Design review of a nanobody against a Pseudomonas DUF3757 domain-containing protein

The site on this Pseudomonas DUF3757 domain-containing protein posed a mixed chemical problem. Built mostly from strands, it set acidic side chains and exposed backbone beside aromatic and aliphatic patches. A binder had to cover the greasy surface without stranding polar groups that would otherwise pair with water.

Target sequence: MRVLSTALLALFMSGTALAATCPEPKDIKEASTQSTEDGFSGYHYTSADGKWKGFAPNADDKGTKEVQLASLKFVNSQEGSTSTICRYTDAKGGGLSLSSKK

Starting nanobody: EVQLVESGGGVVQPGRSLRLSCAASGFTFSKYSMHWVRQAPGKGLEWIGNINSDGSTNYNPSLKSLVTISRDDSTNTLYLQMNSLRAEDTAIYYCARGFGKSRRLEYLHYWGKGTLVTVSS

Folding the sequences together gives this model.
């Protein structure tokens, strides 16, 4: 169930305590309708508390979703200068990242 | 399945140059923007730059004179050329798949495991 390359290195990169509040996968919601970001159709994702947000483009031109929330698992968190990023993968290797402003 | 594998890291003396590679598989490489991001010990993520599907590049202004990003769509390989390396360039260097022309780190959903570059005098 492991992301092939990202999960291994994330364990060595010492996620920070600032990212300890990443949403549990079960608390991540997918928007009911598609949106467009930078010319790519896909779905917005939000945490139940509204604090964490992300966008994943569709996996292909047929509108296949990038991720399947039912099998989503947390990978790691990382600190940016103005935000914290939480990373997740599903059982088929689809990826999702969510961010929250500090 | 999407895979990104960085290589070319290692120990290098200050002032030298280093070229990193990222081998991509599991997707149509030529259709995606590709990014380099690094994390120095005890620091947060620092975006280095990207190269879009059309070959155009964008760089972190603080690193612009030191780095060059290129891609070879025939071999599904992304490159990072770094020049005049300094001790503060010691970091794990990651490649990541983006989309469109977005430079937002939260839109980078697929990352490699990274390759360590140590600049040691």
């Amino acid at each position: 169930m492991r992301v092939l390359s990202t999960a291994l290195l994330a364990l060595f990169m010492s996620g920070t305590a600032l990212a300890a509040t990443c949403p549990e996968p079960k608390d991540i919601k997918e928007a009911s309708t598609q949106s467009t970001e930078d010319g790519f159709s896909g779905y917005h994702y939000t945490s139940a508390d509204g604090k964490w947000k992300g966008f994943a483009p569709n996996a292909d031109d047929k509108g296949t979703k990038e991720v399947q929330l039912a099998s989503l698992k947390f990978v790691n968190s990382q600190e940016g200068s103005t935000s914290t990023i939480c990373r997740y993968t599903d059982a088929k290797g689809g990826g999702l990242s969510l961010s929250s402003k500090k | 399945e999407v895979q990104l594998v960085e290589s070319g890291g290692g120990v290098v003396q200050p002032g030298r140059s280093l070229r990193l590679s990222c081998a991509a598989s599991g997707f149509t490489f030529s259709k995606y923007s590709m990014h380099w991001v690094r994390q120095a010990p005890g620091k947060g993520l620092e975006w280095i730059g990207n190269i879009n599907s059309d070959g155009s590049t964008n760089y972190n202004p603080s690193l612009k004179s030191l780095v060059t990003i290129s891609r070879d769509d025939s071999t599904n390989t992304l490159y990072l050329q770094m020049n005049s390396l300094r001790a503060e360039d010691t970091a794990i260097y990651y490649c990541a798949r983006g989309f469109g022309k977005s430079r937002r780190l939260e839109y980078l959903h697929y990352w490699g495991k990274g390759t360590l570059v140590t600049v040691s005098s």

All structures, and all verdicts on whether binding rose, fell or held steady, came from computation rather than measurement. Numbering is sequential along each chain and follows no antibody scheme, and residues belong to the nanobody unless identified as the target's.

Initially CDR3 made most of the contacts, while framework Q39 and L45 met target Q78, L45 paired its backbone with target E79, and W111 lay against target R87. Each round made one replacement in the parent, the best design up to that point.

Round 1 made Y107R in CDR3, where tyrosine hydrogen-bonded to target E37 and rested against target E37 and F55. Predicted affinity increased, and the variant became the parent. Arginine formed salt bridges with target E37 and D38, suggesting that a positive charge suited this acidic pair better than a neutral hydroxyl.

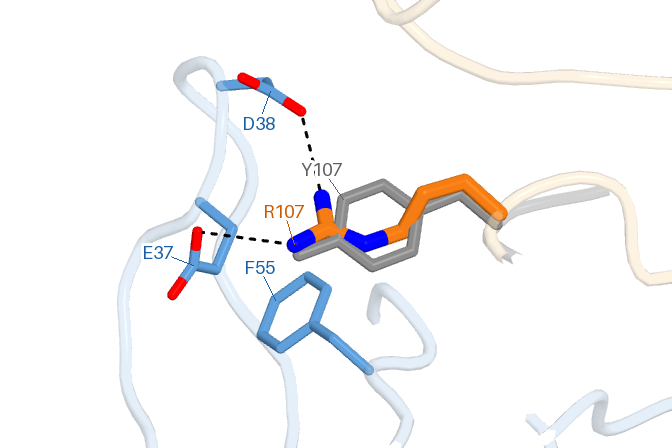
Y107R beside target E37, D38 and F55, with the old side chain gray, the new one orange and target residues blue. Only one of the repeated predictions is pictured each time, with dashes for its possible hydrogen bonds; a bond that most other predictions lack is treated as absent in the text.

Round 2 tested Y110W in CDR3. Tyrosine lay across target E66, G94 and G95, hydrogen-bonding to the glutamate and to the backbone of target G95. The replacement was predicted to be strongly deleterious and was dropped. No reliable binding arrangement emerged, perhaps because the larger indole could reproduce neither the fit nor the hydrogen bonds.

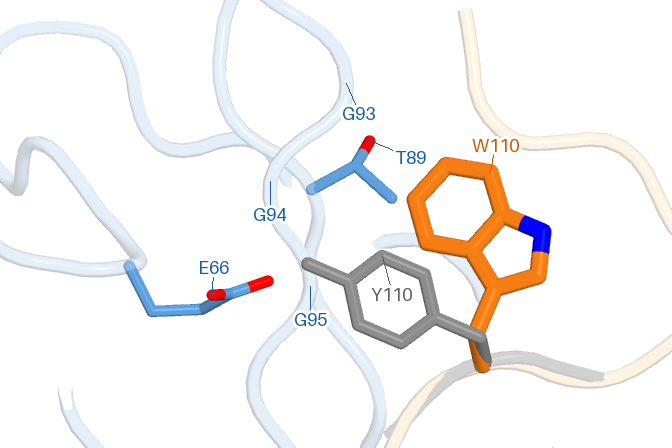
Y110W laid onto the parent's pose, with target E66, T89 and G93 to G95.

Round 3 made L105I at a CDR3 leucine touching target I85. The variant ranked worse, so leucine stayed. Isoleucine touched the same residue, and the contacts did not explain the difference.

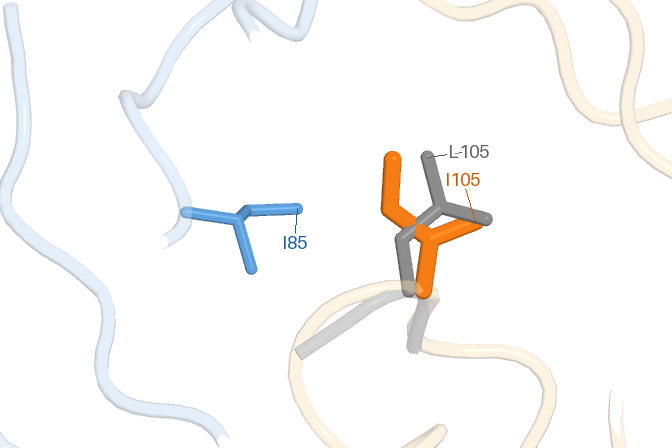
L105I next to target I85.

Round 4 introduced H109D in CDR3. Histidine hydrogen-bonded to the backbone of target F55 and S97 and to that serine's side chain, while nestling against target A56, G95, L96 and S97. Predicted affinity decreased sharply, and histidine was retained. The complex could not be modelled with confidence. A carboxylate is costly to bury and cannot donate hydrogen bonds to backbone carbonyls, either of which could have mattered.

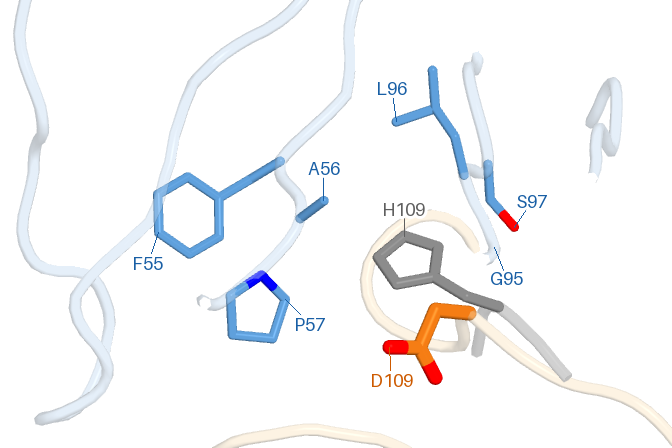
H109D among target F55 to P57 and G95 to S97.

Round 5 tried H109G, removing the same side chain from between target F55 and S97. This was predicted to be very harmful and was discarded. Glycine only grazed target G95, L96 and S97. New contacts elsewhere, including a salt bridge from K31 to target D61, apparently could not repay the lost hydrogen bonds and packing.

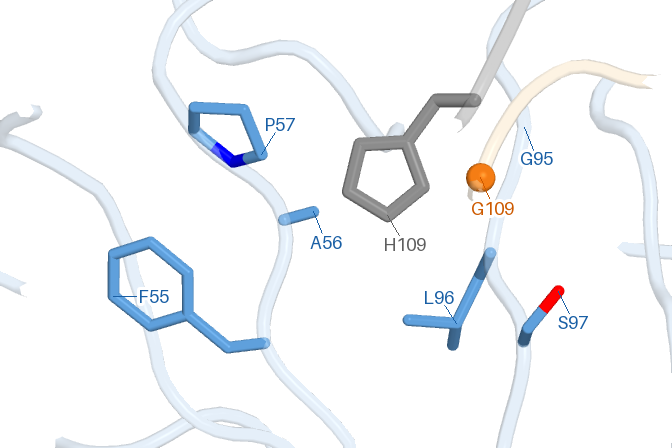
H109G with target F55 to P57 and G95 to S97.

Round 6 made G100W at a CDR3 glycine that lightly brushed target F40. The variant ranked far worse and was set aside. Its placement on the target was uncertain; the loop may have lacked room for an indole or needed glycine's backbone freedom.

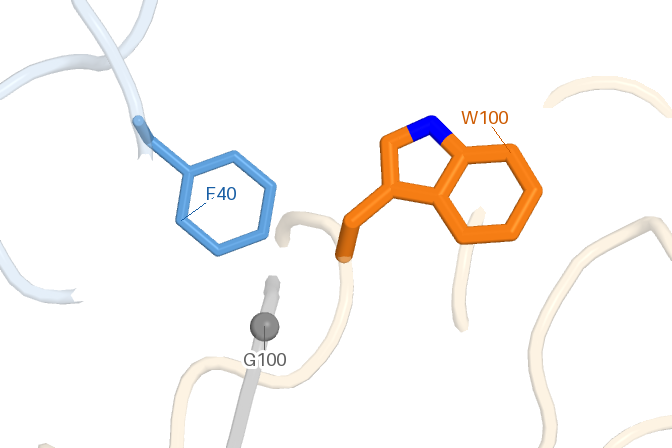
G100W near target F40.

Round 7 tested Y110F, deleting the hydroxyl from the tyrosine that hydrogen-bonded to target E66 and G95. The replacement was predicted to impair binding and was not kept. The ring still covered target E66, G94 and G95, but the hydrogen bonds vanished, as did the salt bridge from R97 to target E66. The hydroxyl probably helped organize this polar cluster.

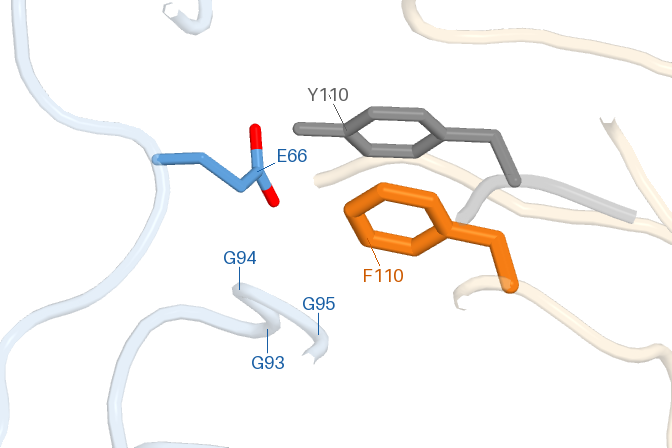
Y110F against target E66 and G93 to G95.

Round 8 made H109Q at the histidine bridging the backbone of target F55 and S97. Predicted affinity decreased greatly, leaving the parent in place. Glutamine hydrogen-bonded to the backbone of target F55, L96 and S97, but Y110 lost its hold on target G95, and R97 its salt bridge to target E66. The longer, flexible side chain may have satisfied itself by displacing its neighbours.

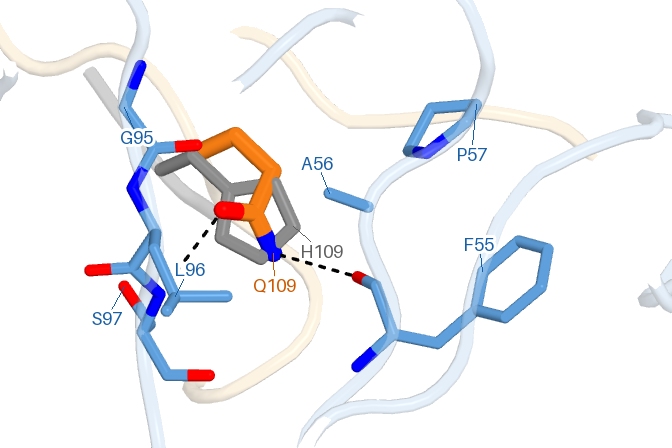
H109Q alongside target F55 to P57 and G95 to S97.

Round 9 tried H109N at that same histidine, bonded to target F55 and S97. The replacement was predicted to be beneficial and joined Y107R in the parent. Asparagine preserved the backbone hydrogen bonds and sat against target G95 and L96. Meanwhile F99 gained contact with target E37, and R107 lost its salt bridge to target D38. The shorter amide plausibly supplied the bonds without the disturbance seen with glutamine.

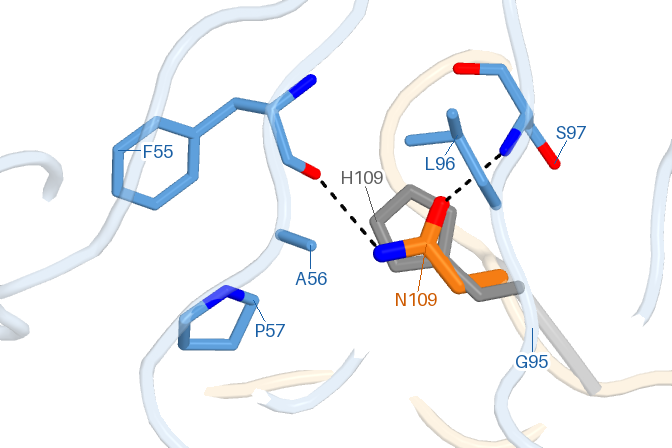
H109N amid target F55 to P57 and G95 to S97.

Round 10 introduced R97Y at the CDR3 arginine paired with target E66. It was predicted to impair binding severely, and arginine remained. No dependable model of the complex resulted, consistent with a need for the salt bridge, although the ring's bulk may also have interfered.

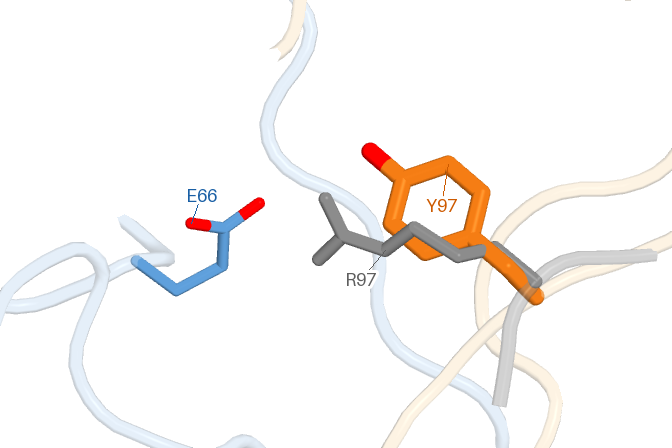
R97Y beside target E66.

Round 11 made N109S, replacing the amide that reached the backbone of target F55 and S97. The variant ranked far worse and was abandoned. It yielded no convincing pose, and serine was probably too short to span those backbone groups.

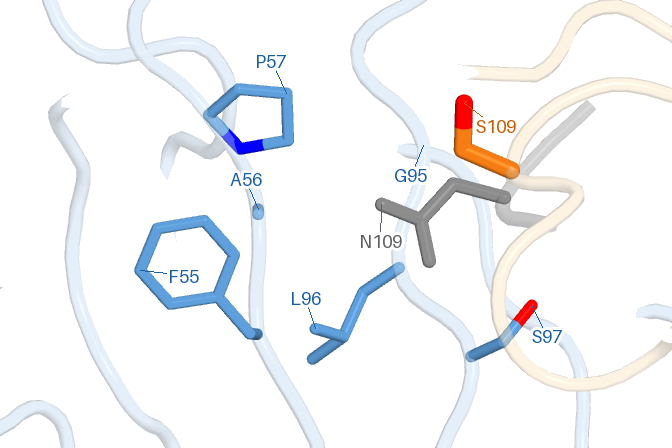
N109S with target F55 to P57 and G95 to S97.

Round 12 tested R104P at a CDR3 arginine in only glancing contact with target E37. The replacement was predicted to improve binding and was carried forward. Proline had no persistent target contact, but K101 now lay against target D38 and hydrogen-bonded to it through backbone, while R103 formed a salt bridge with the same aspartate. E106 lost contact with target S99. Because proline restricts the backbone, it may have favored a loop shape that presented its neighbours to the acid.

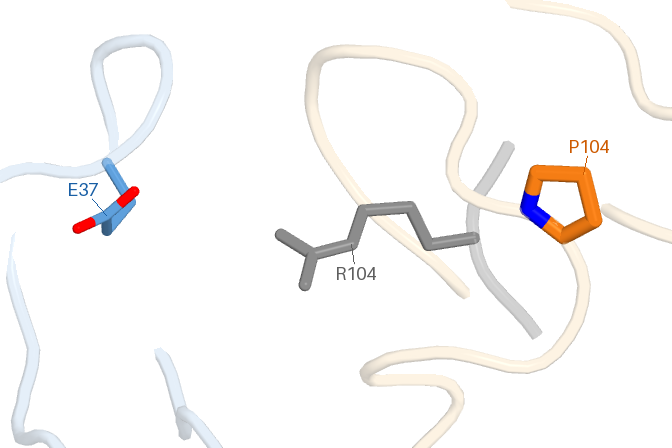
R104P near target E37.

Round 13 made F27D at a CDR1 phenylalanine with no lasting target contact. Predicted affinity decreased steeply, so the parent stood. Aspartate also stayed clear of the target, yet the salt bridges from R97 to target E66 and from R103 to target D38 disappeared, although R107 regained the latter partner. Phenylalanine here commonly packs into the nanobody itself, so a charge may have unsettled the support for the loops.

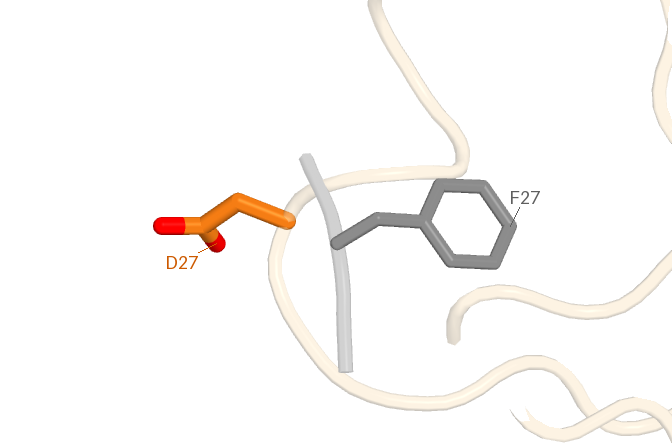
F27D with the parent laid onto the new pose and no target residue close enough to draw.

Round 14 tried T28K at the adjacent CDR1 threonine, likewise without a stable target partner. This was predicted to be highly deleterious and was not adopted. Lysine found no steady partner either, but the pose shifted. F99, K101 and R107 lost packing against target E37, D38 and F55, respectively, despite some polar gains. Why the nanobody moved was unclear.

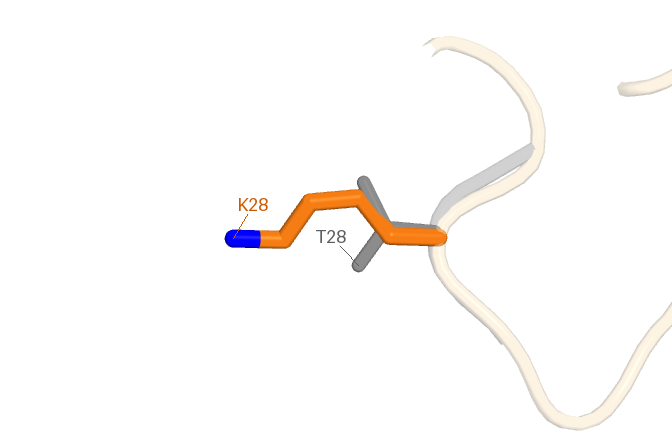
T28K with the parent superimposed on the new pose and no target residue near enough to show.

Round 15 introduced K31R at a CDR1 lysine that skimmed target F40. The replacement was predicted to be neutral, and lysine was kept. Arginine made equally marginal contact, as might be expected of a charge-preserving exchange at the rim.

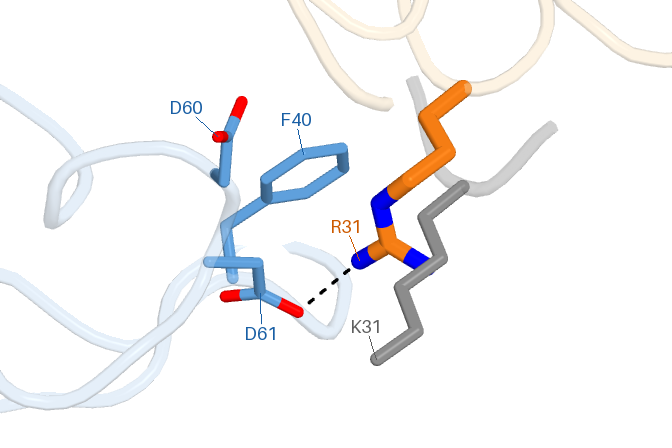
K31R near target F40, D60 and D61.

Round 16 made Y32I at a CDR1 tyrosine resting on target F40. The variant ranked far worse and went no further. It could not be placed reliably, possibly because a branched aliphatic side chain was a poor substitute for a flat ring against phenylalanine.

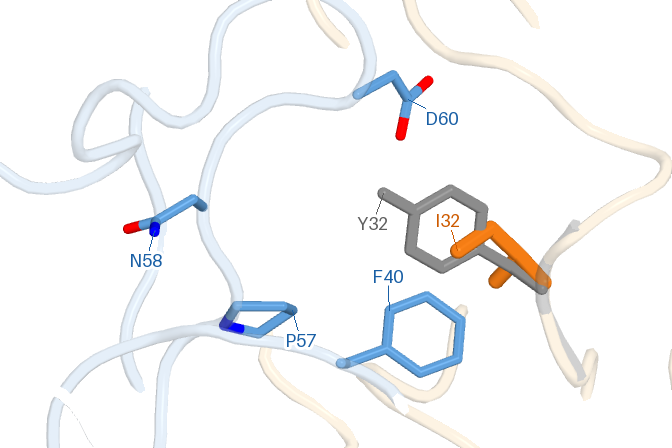
Y32I laid onto the parent's pose, with target F40, P57, N58 and D60.

Round 17 tested G100E at the CDR3 glycine, then in faint contact with target D38 and F40. It was predicted to be very harmful, and glycine stayed. The binding geometry was unresolved. Repulsion from target D38 may have contributed, but the similar result with uncharged tryptophan pointed toward limited space or a backbone requirement.

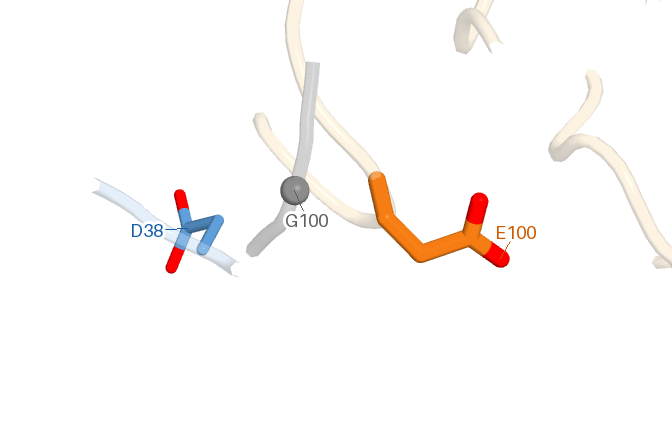
G100E beside target D38.

Round 18 tried Y32M, exchanging the ring against target F40 for a flexible hydrophobic chain. Predicted affinity decreased markedly, and tyrosine was retained. No trustworthy pose was found. Taken with isoleucine, methionine suggested that hydrophobicity alone was insufficient here.

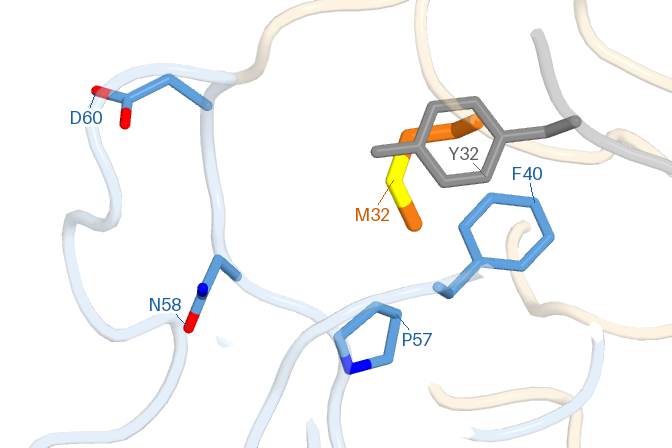
Y32M with target F40, P57, N58 and D60.

The best design overall came from round 12 and combined R104P, Y107R and H109N. It ranked far better than the starting nanobody, and its interface was predicted with confidence.

Final nanobody: EVQLVESGGGVVQPGRSLRLSCAASGFTFSKYSMHWVRQAPGKGLEWIGNINSDGSTNYNPSLKSLVTISRDDSTNTLYLQMNSLRAEDTAIYYCARGFGKSRPLERLNYWGKGTLVTVSS

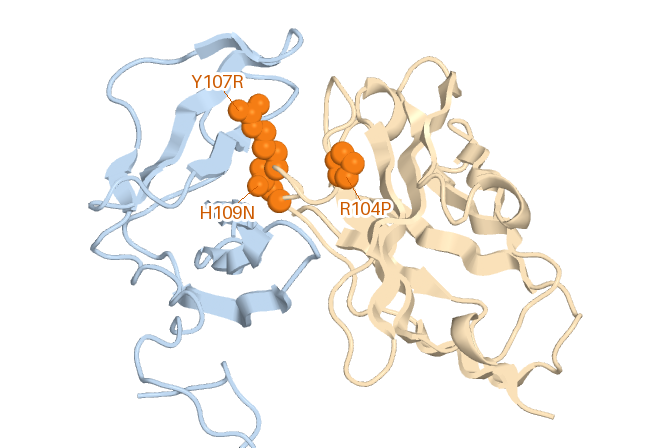
The final complex, with the target pale blue, the nanobody pale orange and the side chains changed by R104P, Y107R and H109N as orange spheres.

The predictions favored positive side chains placed directly against the target's acids: R97 at target E66, R107 at target E37 and R103 at target D38. Along the exposed target backbone they favored a compact amide at 109, a backbone hydrogen bond from L108 to target S97, and tyrosine with its hydroxyl at 110. Packing came from aromatic Y32 on target F40, leucine at 105 on target I85, and F99 across target F40, F55 and P57, although F99 and the framework contacts were never varied. Glycine at 100 and proline at 104 were preferred, probably for loop shape.

The predictions argued against large side chains at 100, aliphatic replacements at 32, isoleucine at 105, other rings at 110, loss of the charge at 97, and acidic, tiny or longer amide residues at 109. They also favored leaving F27 and T28 alone, even though neither held the target directly.